Engineer: The target is the addiction module toxin RelE from Thiotrichales: MWQTVTETPTFSKIADKFLDEVTKEELIEYIANNPTAGDIIQGTGGCRKLRWKRAGTGKSSGIRTIYYFYNEQNPIYLLLAYPKSVIDNITDETKNILKQSVSKLKGGML

The starting antibody Fv, numbered sequentially along each chain, is: VH: EVQLQQSGPELEKPGASVKISCKASGYTFTIFYMNWVKQSNGKSLEWIGNINPENGTASYNQKFKGRATLTVDKSSSTAYMQLKSLTSEDSAVYYCARFSFKRTYKNYWGQGTTLTVSS VL: DIQMTQSPASLSASVGETVTITCRASKNINSYFAWYQQKQGKSPQLLVYNANKLAEGVPSRFSGSGSGTQFSLKINSLQPEDFGSYYCQHRSKYTATFGGGTKLEIK

Folding the sequences together gives this model.
Amino acid sequence: MWQTVTETPTFSKIADKFLDEVTKEELIEYIANNPTAGDIIQGTGGCRKLRWKRAGTGKSSGIRTIYYFYNEQNPIYLLLAYPKSVIDNITDETKNILKQSVSKLKGGML
Amino acid sequence: EVQLQQSGPELEKPGASVKISCKASGYTFTIFYMNWVKQSNGKSLEWIGNINPENGTASYNQKFKGRATLTVDKSSSTAYMQLKSLTSEDSAVYYCARFSFKRTYKNYWGQGTTLTVSS
Amino acid sequence: DIQMTQSPASLSASVGETVTITCRASKNINSYFAWYQQKQGKSPQLLVYNANKLAEGVPSRFSGSGSGTQFSLKINSLQPEDFGSYYCQHRSKYTATFGGGTKLEIK
């Protein structure tokens, strides 16, 4: 079954700001086909972090995507994006927010 | 700009084989599956199969299994669909397509390749 | 493996009318379902994805609904540019299946 990918509004706003349409399409397709490629972030209830290259901005820099994958029967949730140049690592407060978000998402999962 | 450029029209005899190409540009070829679709009489659409360009693994509609072969050439970003043992029922327009079901995705279709199979 | 049954096969309507096209899947496909529009001489174009989401640039007079096995496309207040053919589609990672199509003609 093809893995559905769902964007949160927060993810969409940042991704649309920093990625052109083609690069964003490639990121989403890559995650859909490789849901375990990102590294698990401790303290988030299972969120993963994947680095993706920006294009179309005139500057080459990494963007980090935080997403949640539980199993193939549920959507992959794209939760957050940020450029490394702005944030080196996510804070413990952000990790707790992600954990709460994951808890709510798991409550509706198969 | 994403583009899928297909090879030109083909005229073949029954029993022959044909190979249609689809050159992709404007995106990273290996990330997306390439799909092939047959359209008969300008109406019915039939999915032939798809291929993962990263590793060359293909899946086929049972109706076409054994007659259709999907391949890719990563160095030229080109996908191929070969049909063998042609009959007049294979006369159709054949499309390559990159499908999407996401808001930020777009479906991209080649321009179509007309195949005519006649005695 | 999955069959998509689309109806009607053809439909005549006047500009300004509202029409509905339906598609039934032989198995539960959740919302892995799309609608395509094809105008004469052109390749099919995505109209609705995930059963009820409009593709970019599609007018709001189009709406998709349904999940599981029953799906509908509704076109309110038909415009001249809406006449053509419509196809439903289910797609998974390893398969895709189209419905038989609906030709929408001007009455």

Analyst: All structures and outcomes here come from computational prediction, not measurement, and real binding may differ.

Engineer: What does H:Ile31Val do in the heavy chain?

Analyst: The modelled interface improves, so this candidate becomes the parent. In CDR-H1, valine keeps isoleucine's packing against target Glu26, Glu29 and Trp52 and its backbone hydrogen bond to Asn33, and adds Tyr30. The pose shifts: H:Asn52 and H:Glu54 gain hydrogen bonds to target Asn34 and Tyr30, while H:Arg98 loses its salt bridge to Glu25. The shorter side chain may let the antibody settle differently against the helix.

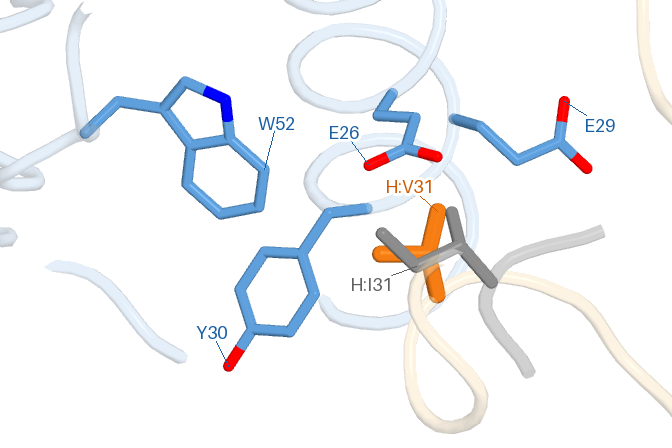
H:Ile31Val with target Glu26, Glu29, Tyr30 and Trp52, showing the old side chain in gray, the new in orange and the target in blue. These views use one predicted model apiece and draw its polar contacts as dashes; the description keeps to bonds found in a majority of the models.

Engineer: And H:Glu54Asp + H:Ser100Val + H:Phe101Gln?

Analyst: Predicted affinity decreases sharply, and the parent stays. H:Asp54 preserves the hydrogen bond to target Tyr30, and H:Val100 is as peripheral as the serine. H:Gln101, however, loses phenylalanine's packing on target Trp2 and its backbone hydrogen bond to Glu29. That loss is a plausible cause, though the replacements cannot be separated.

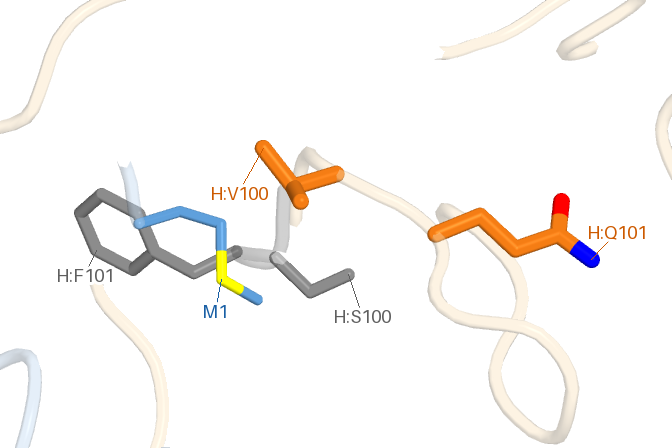
H:Phe101Gln and H:Ser100Val near target Met1, with the old binder overlaid on the new pose.

Engineer: How does H:Arg103Val fare?

Analyst: It is predicted to weaken binding and is dropped. This CDR-H3 arginine forms a salt bridge with target Glu7 and packs on Ile28, despite sitting near the positive Lys24. Short, uncharged valine makes no lasting contact, and as the pose shifts, H:Val31 leaves target Tyr30 and Trp52. Arginine's reach and charge probably help hold the orientation.

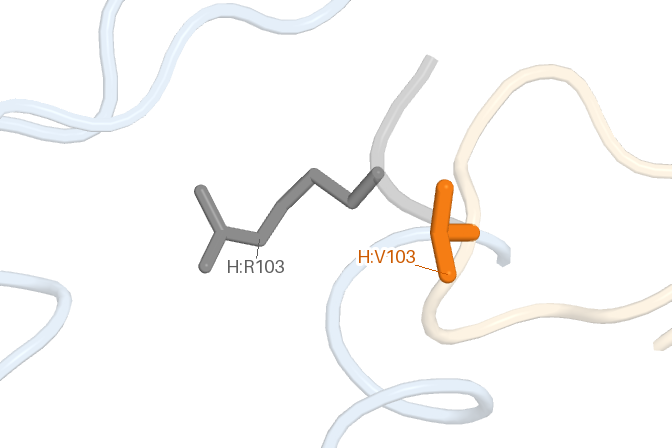
H:Arg103Val, with the old binder overlaid on the new pose and no target residue close enough to draw.

Engineer: What about H:Tyr33Ile?

Analyst: Predicted binding is improved, making this the new parent. Both side chains pack against target Asn33 from CDR-H1, so the contacts do not explain the gain.

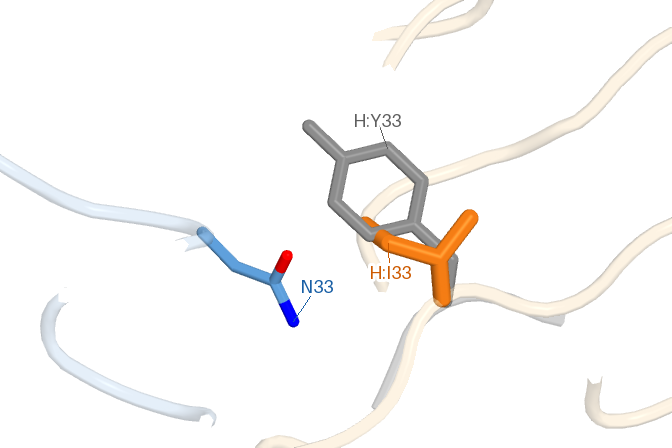
H:Tyr33Ile beside target Asn33.

Engineer: In the light chain, what comes of L:Tyr32Trp?

Analyst: Predicted binding is essentially unchanged, and tyrosine stays. The larger CDR-L1 ring packs against target Trp2 as the old one does, so either aromatic seems to suit it. H:Thr28 gains a backbone hydrogen bond to target Glu26, without evident benefit.

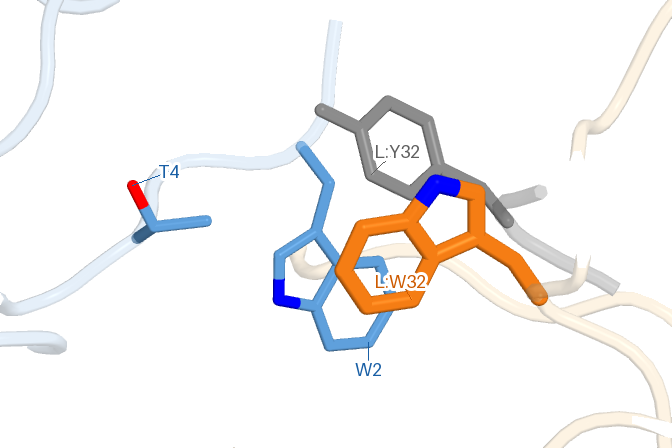
L:Tyr32Trp near target Trp2 and Thr4.

Engineer: Take H:Val31Gly + H:Arg103His + L:Asn50Met.

Analyst: The modelled interface deteriorates, so none is kept. Glycine retains the backbone hydrogen bond to target Asn33 but has no side chain to pack against Glu26, Glu29, Tyr30 and Trp52. Histidine rests on target Ile28 without the Glu7 salt bridge, and methionine loses only a glancing touch on Trp2. Either heavy-chain loss could be responsible.

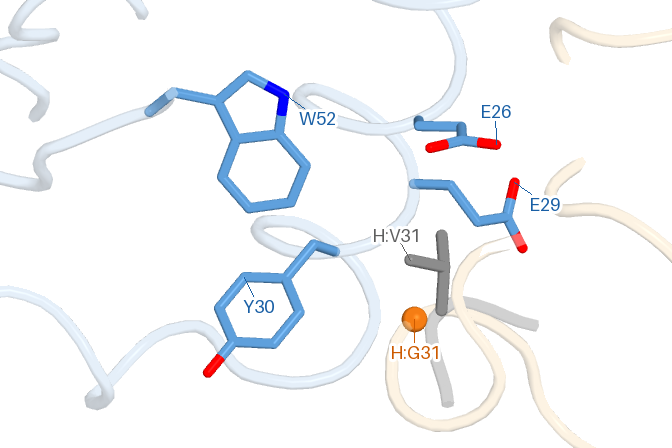
H:Val31Gly with target Glu26, Glu29, Tyr30 and Trp52.

Engineer: Does L:His90Val matter?

Analyst: Predicted affinity holds about level, and the parent stands. Neither residue at this CDR-L3 position contacts the target consistently, which may explain the tolerance. Elsewhere, H:Lys102 gains a hydrogen bond to the backbone of target Val5.

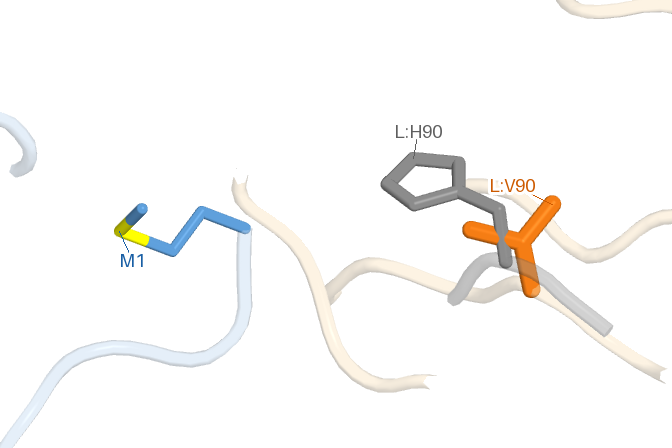
L:His90Val near target Met1.

Engineer: And its neighbour, with L:Arg91Asn?

Analyst: The modelled interface is much the same, so arginine remains. Both residues merely graze target Trp2, suggesting that the charge contributes little. A new hydrogen bond from L:Tyr32 to target Thr4 brings no clear advantage.

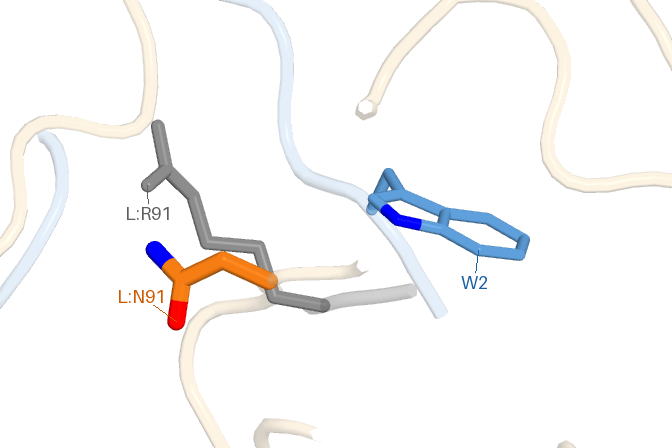
L:Arg91Asn near target Trp2.

Engineer: What happens with H:Thr104Ile?

Analyst: There is little change in predicted binding, and threonine is retained. Isoleucine gives up this CDR-H3 position's packing on target Glu25, while H:Phe101 gains a backbone hydrogen bond to Glu29. The two may offset each other, or both may be minor.

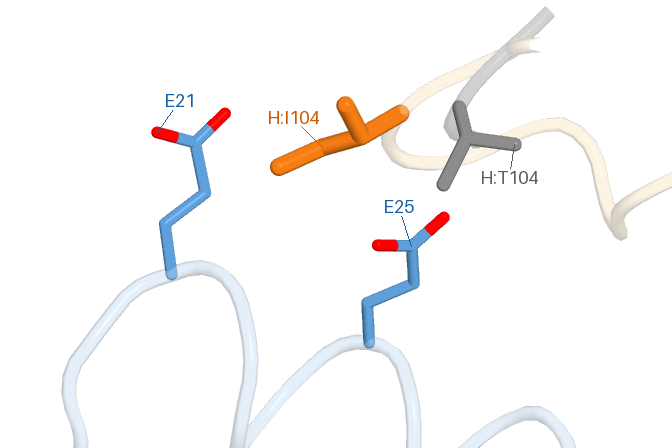
H:Thr104Ile near target Glu21 and Glu25.

Engineer: Consider H:Glu54Trp + L:Tyr32Leu + L:Ser92Ile.

Analyst: This candidate is predicted to weaken binding greatly and is discarded. In CDR-H2, tryptophan still packs on target Tyr30 but loses glutamate's hydrogen bond to it and the contact with Asn34. Leucine leaves target Trp2, barely reaching Thr4, and isoleucine loses serine's contact with Met1. The pose shifts, breaking hydrogen bonds from H:Asn52 and L:Lys93 to the backbones of target Asn33 and Ala32. With losses on both chains, no single replacement can be blamed.

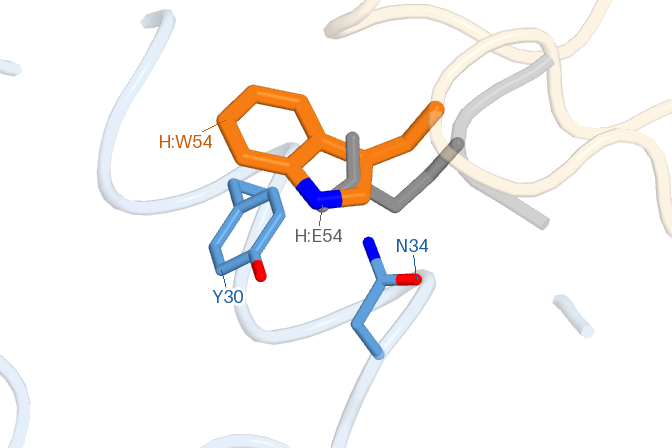
H:Glu54Trp with target Tyr30 and Asn34.

Engineer: How about H:Ile33Tyr + H:Asn55Ser + H:Arg103Pro?

Analyst: Predicted binding is reduced, leaving the parent in place. Tyrosine still packs on target Asn33, and serine loses only a faint contact with Asn34. Proline forfeits the salt bridge to target Glu7 and may constrain the loop. That fits the earlier cost of removing this arginine, but the candidate also undoes the favorable isoleucine replacement.

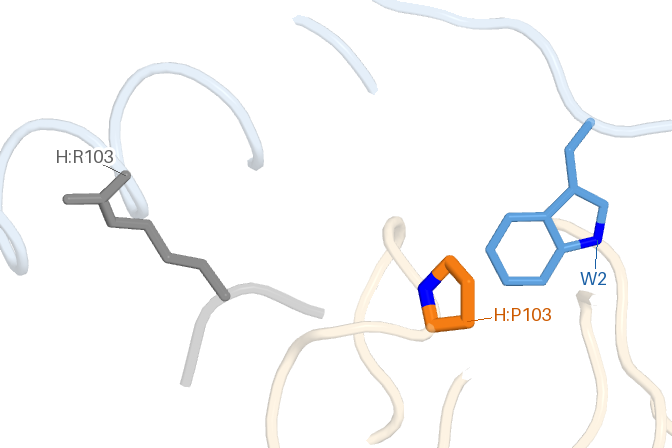
H:Arg103Pro near target Trp2, with the old binder overlaid on the new pose.

Engineer: What does H:Phe101Arg give?

Analyst: Predicted affinity hardly moves, so phenylalanine stays. Its ring packs on target Glu29, whereas arginine forms a salt bridge there, packs on Trp2 and hydrogen bonds to the Gln3 backbone. H:Lys102 also gains a salt bridge to target Glu7. The cost of stripping water from charged groups may cancel these gains.

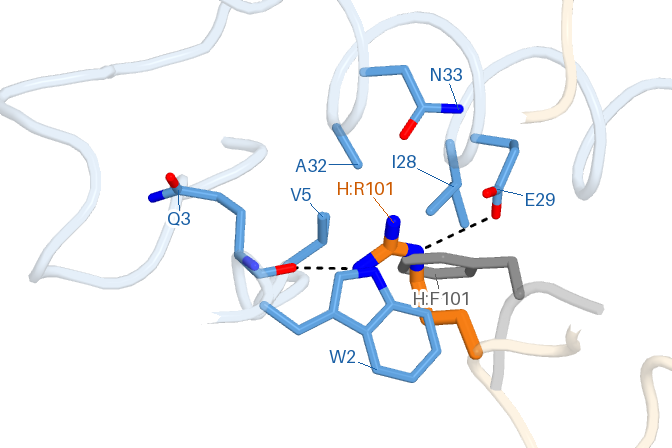
H:Phe101Arg among target Trp2, Gln3, Val5, Ile28, Glu29, Ala32 and Asn33.

Engineer: And H:Ile33His?

Analyst: The modelled interface deteriorates markedly, and histidine is rejected. It keeps the packing on target Asn33 and even adds a hydrogen bond to it, so the contacts leave the drop unexplained. An extra hydrogen bond is no guarantee of a better prediction.

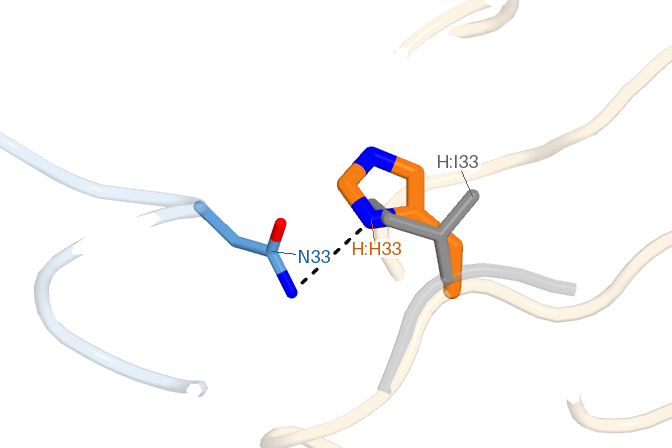
H:Ile33His beside target Asn33.

Engineer: Where does H:Phe32Glu + H:Phe101Asp + L:Ser92Ala lead?

Analyst: To a steep decrease in predicted affinity, so the parent is kept. The candidate has no reliable docking position, and its contacts cannot be read. In the parent, H:Phe32 packs on target Glu26 and Glu29, H:Phe101 on Glu29, and L:Ser92 on Met1. Putting acidic side chains against those glutamates probably causes repulsion, although no replacement is isolated.

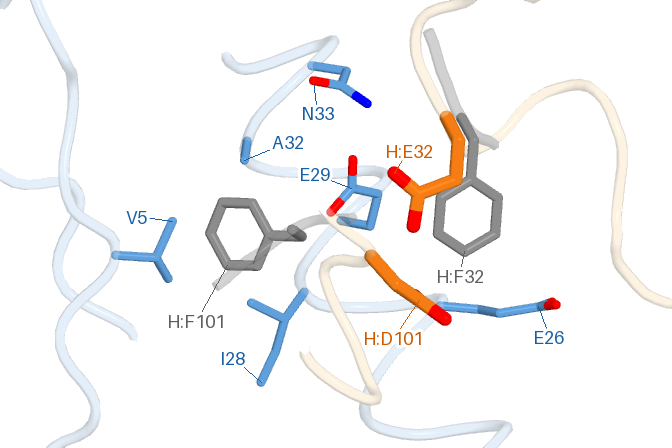
H:Phe101Asp and H:Phe32Glu, laid onto the parent's pose, near target Glu26, Ile28, Glu29 and Asn33.

Engineer: What of H:Val31Ile + H:Ile33Tyr + L:Lys93Arg?

Analyst: Predicted binding is greatly reduced, and nothing carries forward. Isoleucine keeps valine's contacts, but tyrosine only brushes target Asn33. Arginine trades lysine's hold on the target Ala32 backbone and Asn33 for Met1 and Trp2. The pose shifts, restoring the H:Arg98 salt bridge to target Glu25 while H:Asn52 and H:Glu54 lose their hydrogen bonds. This resembles the starting arrangement and suggests that the CDR-H2 bonds are worth more than that salt bridge.

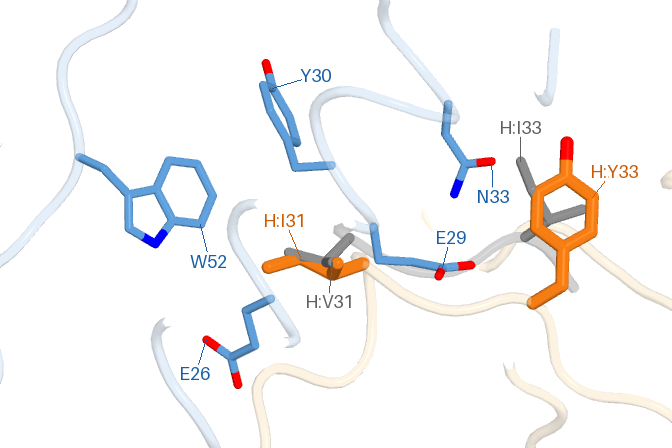
H:Val31Ile and H:Ile33Tyr with target Glu26, Glu29, Tyr30, Asn33 and Trp52.

Engineer: How does H:Phe32Tyr + H:Lys102Val + L:Tyr32Trp compare?

Analyst: Predicted affinity increases, and this becomes the parent. H:Tyr32 maintains the ring packing on target Glu26 and Glu29. H:Val102 packs on Glu29 too, where lysine had no stable contact, and L:Trp32 extends from target Trp2 to Gln3 and Thr4. H:Thr28 gains a backbone hydrogen bond to target Glu26. Broader packing may explain the gain; since the tryptophan alone was neutral, the heavy-chain replacements or the combination probably matter.

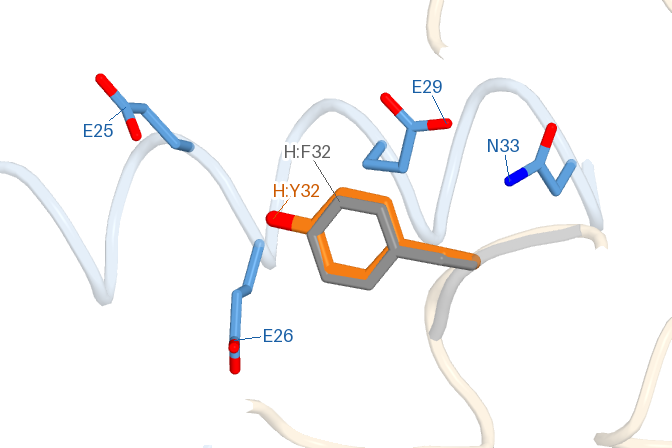
H:Phe32Tyr with target Glu25, Glu26, Glu29 and Asn33.

Engineer: And H:Ile33Tyr on this parent?

Analyst: Predicted binding is about the same, so isoleucine stays. Both residues pack on target Asn33. Isoleucine's earlier advantage seems to depend on its surroundings, perhaps including the changed neighbour H:Tyr32.

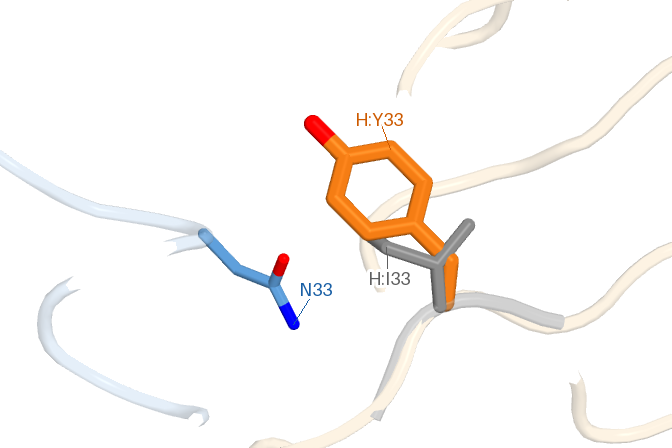
H:Ile33Tyr next to target Asn33.

Engineer: Which design comes out best overall?

Analyst: The one carrying H:Ile31Val + H:Phe32Tyr + H:Tyr33Ile + H:Lys102Val + L:Tyr32Trp. Its interface is confidently modelled, and its predicted binding is far stronger than at the start. Its sequence is: VH: EVQLQQSGPELEKPGASVKISCKASGYTFTVYIMNWVKQSNGKSLEWIGNINPENGTASYNQKFKGRATLTVDKSSSTAYMQLKSLTSEDSAVYYCARFSFVRTYKNYWGQGTTLTVSS VL: DIQMTQSPASLSASVGETVTITCRASKNINSWFAWYQQKQGKSPQLLVYNANKLAEGVPSRFSGSGSGTQFSLKINSLQPEDFGSYYCQHRSKYTATFGGGTKLEIK

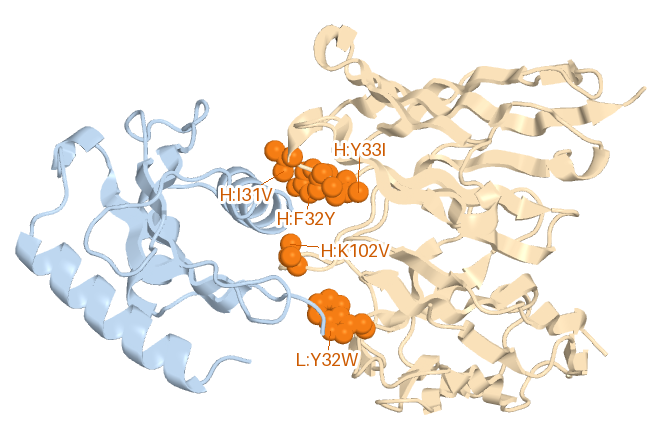
The final complex, with the target pale blue, the binder pale orange and side chains that differ from the start as orange spheres.

Engineer: What does this target want from a binder?

Analyst: The predictions favor close packing along the target helix bearing Glu26, Glu29, Tyr30 and Asn33. That means a compact hydrophobic side chain at H:Val31, an aromatic ring at H:Tyr32 and added packing from H:Val102. H:Ile33 suits target Asn33, with tyrosine comparable only in the final setting.

Around this core, they favor hydrogen-bonding side chains: H:Thr28 for target Glu26, H:Asn52 for Asn33 and Asn34, H:Glu54 for Tyr30, and L:Lys93 for the Ala32 backbone, with a salt bridge to Glu72 as well. The long, positive H:Arg103 pairs with target Glu7, and an aromatic such as L:Trp32 covers Trp2.

They disfavor replacing H:Arg103 or putting histidine in place of H:Ile33. On the less certain evidence of combined replacements, they also disfavor acidic residues facing target Glu26 and Glu29, glycine in place of H:Val31, and changes that break the CDR-H2 hydrogen bonds.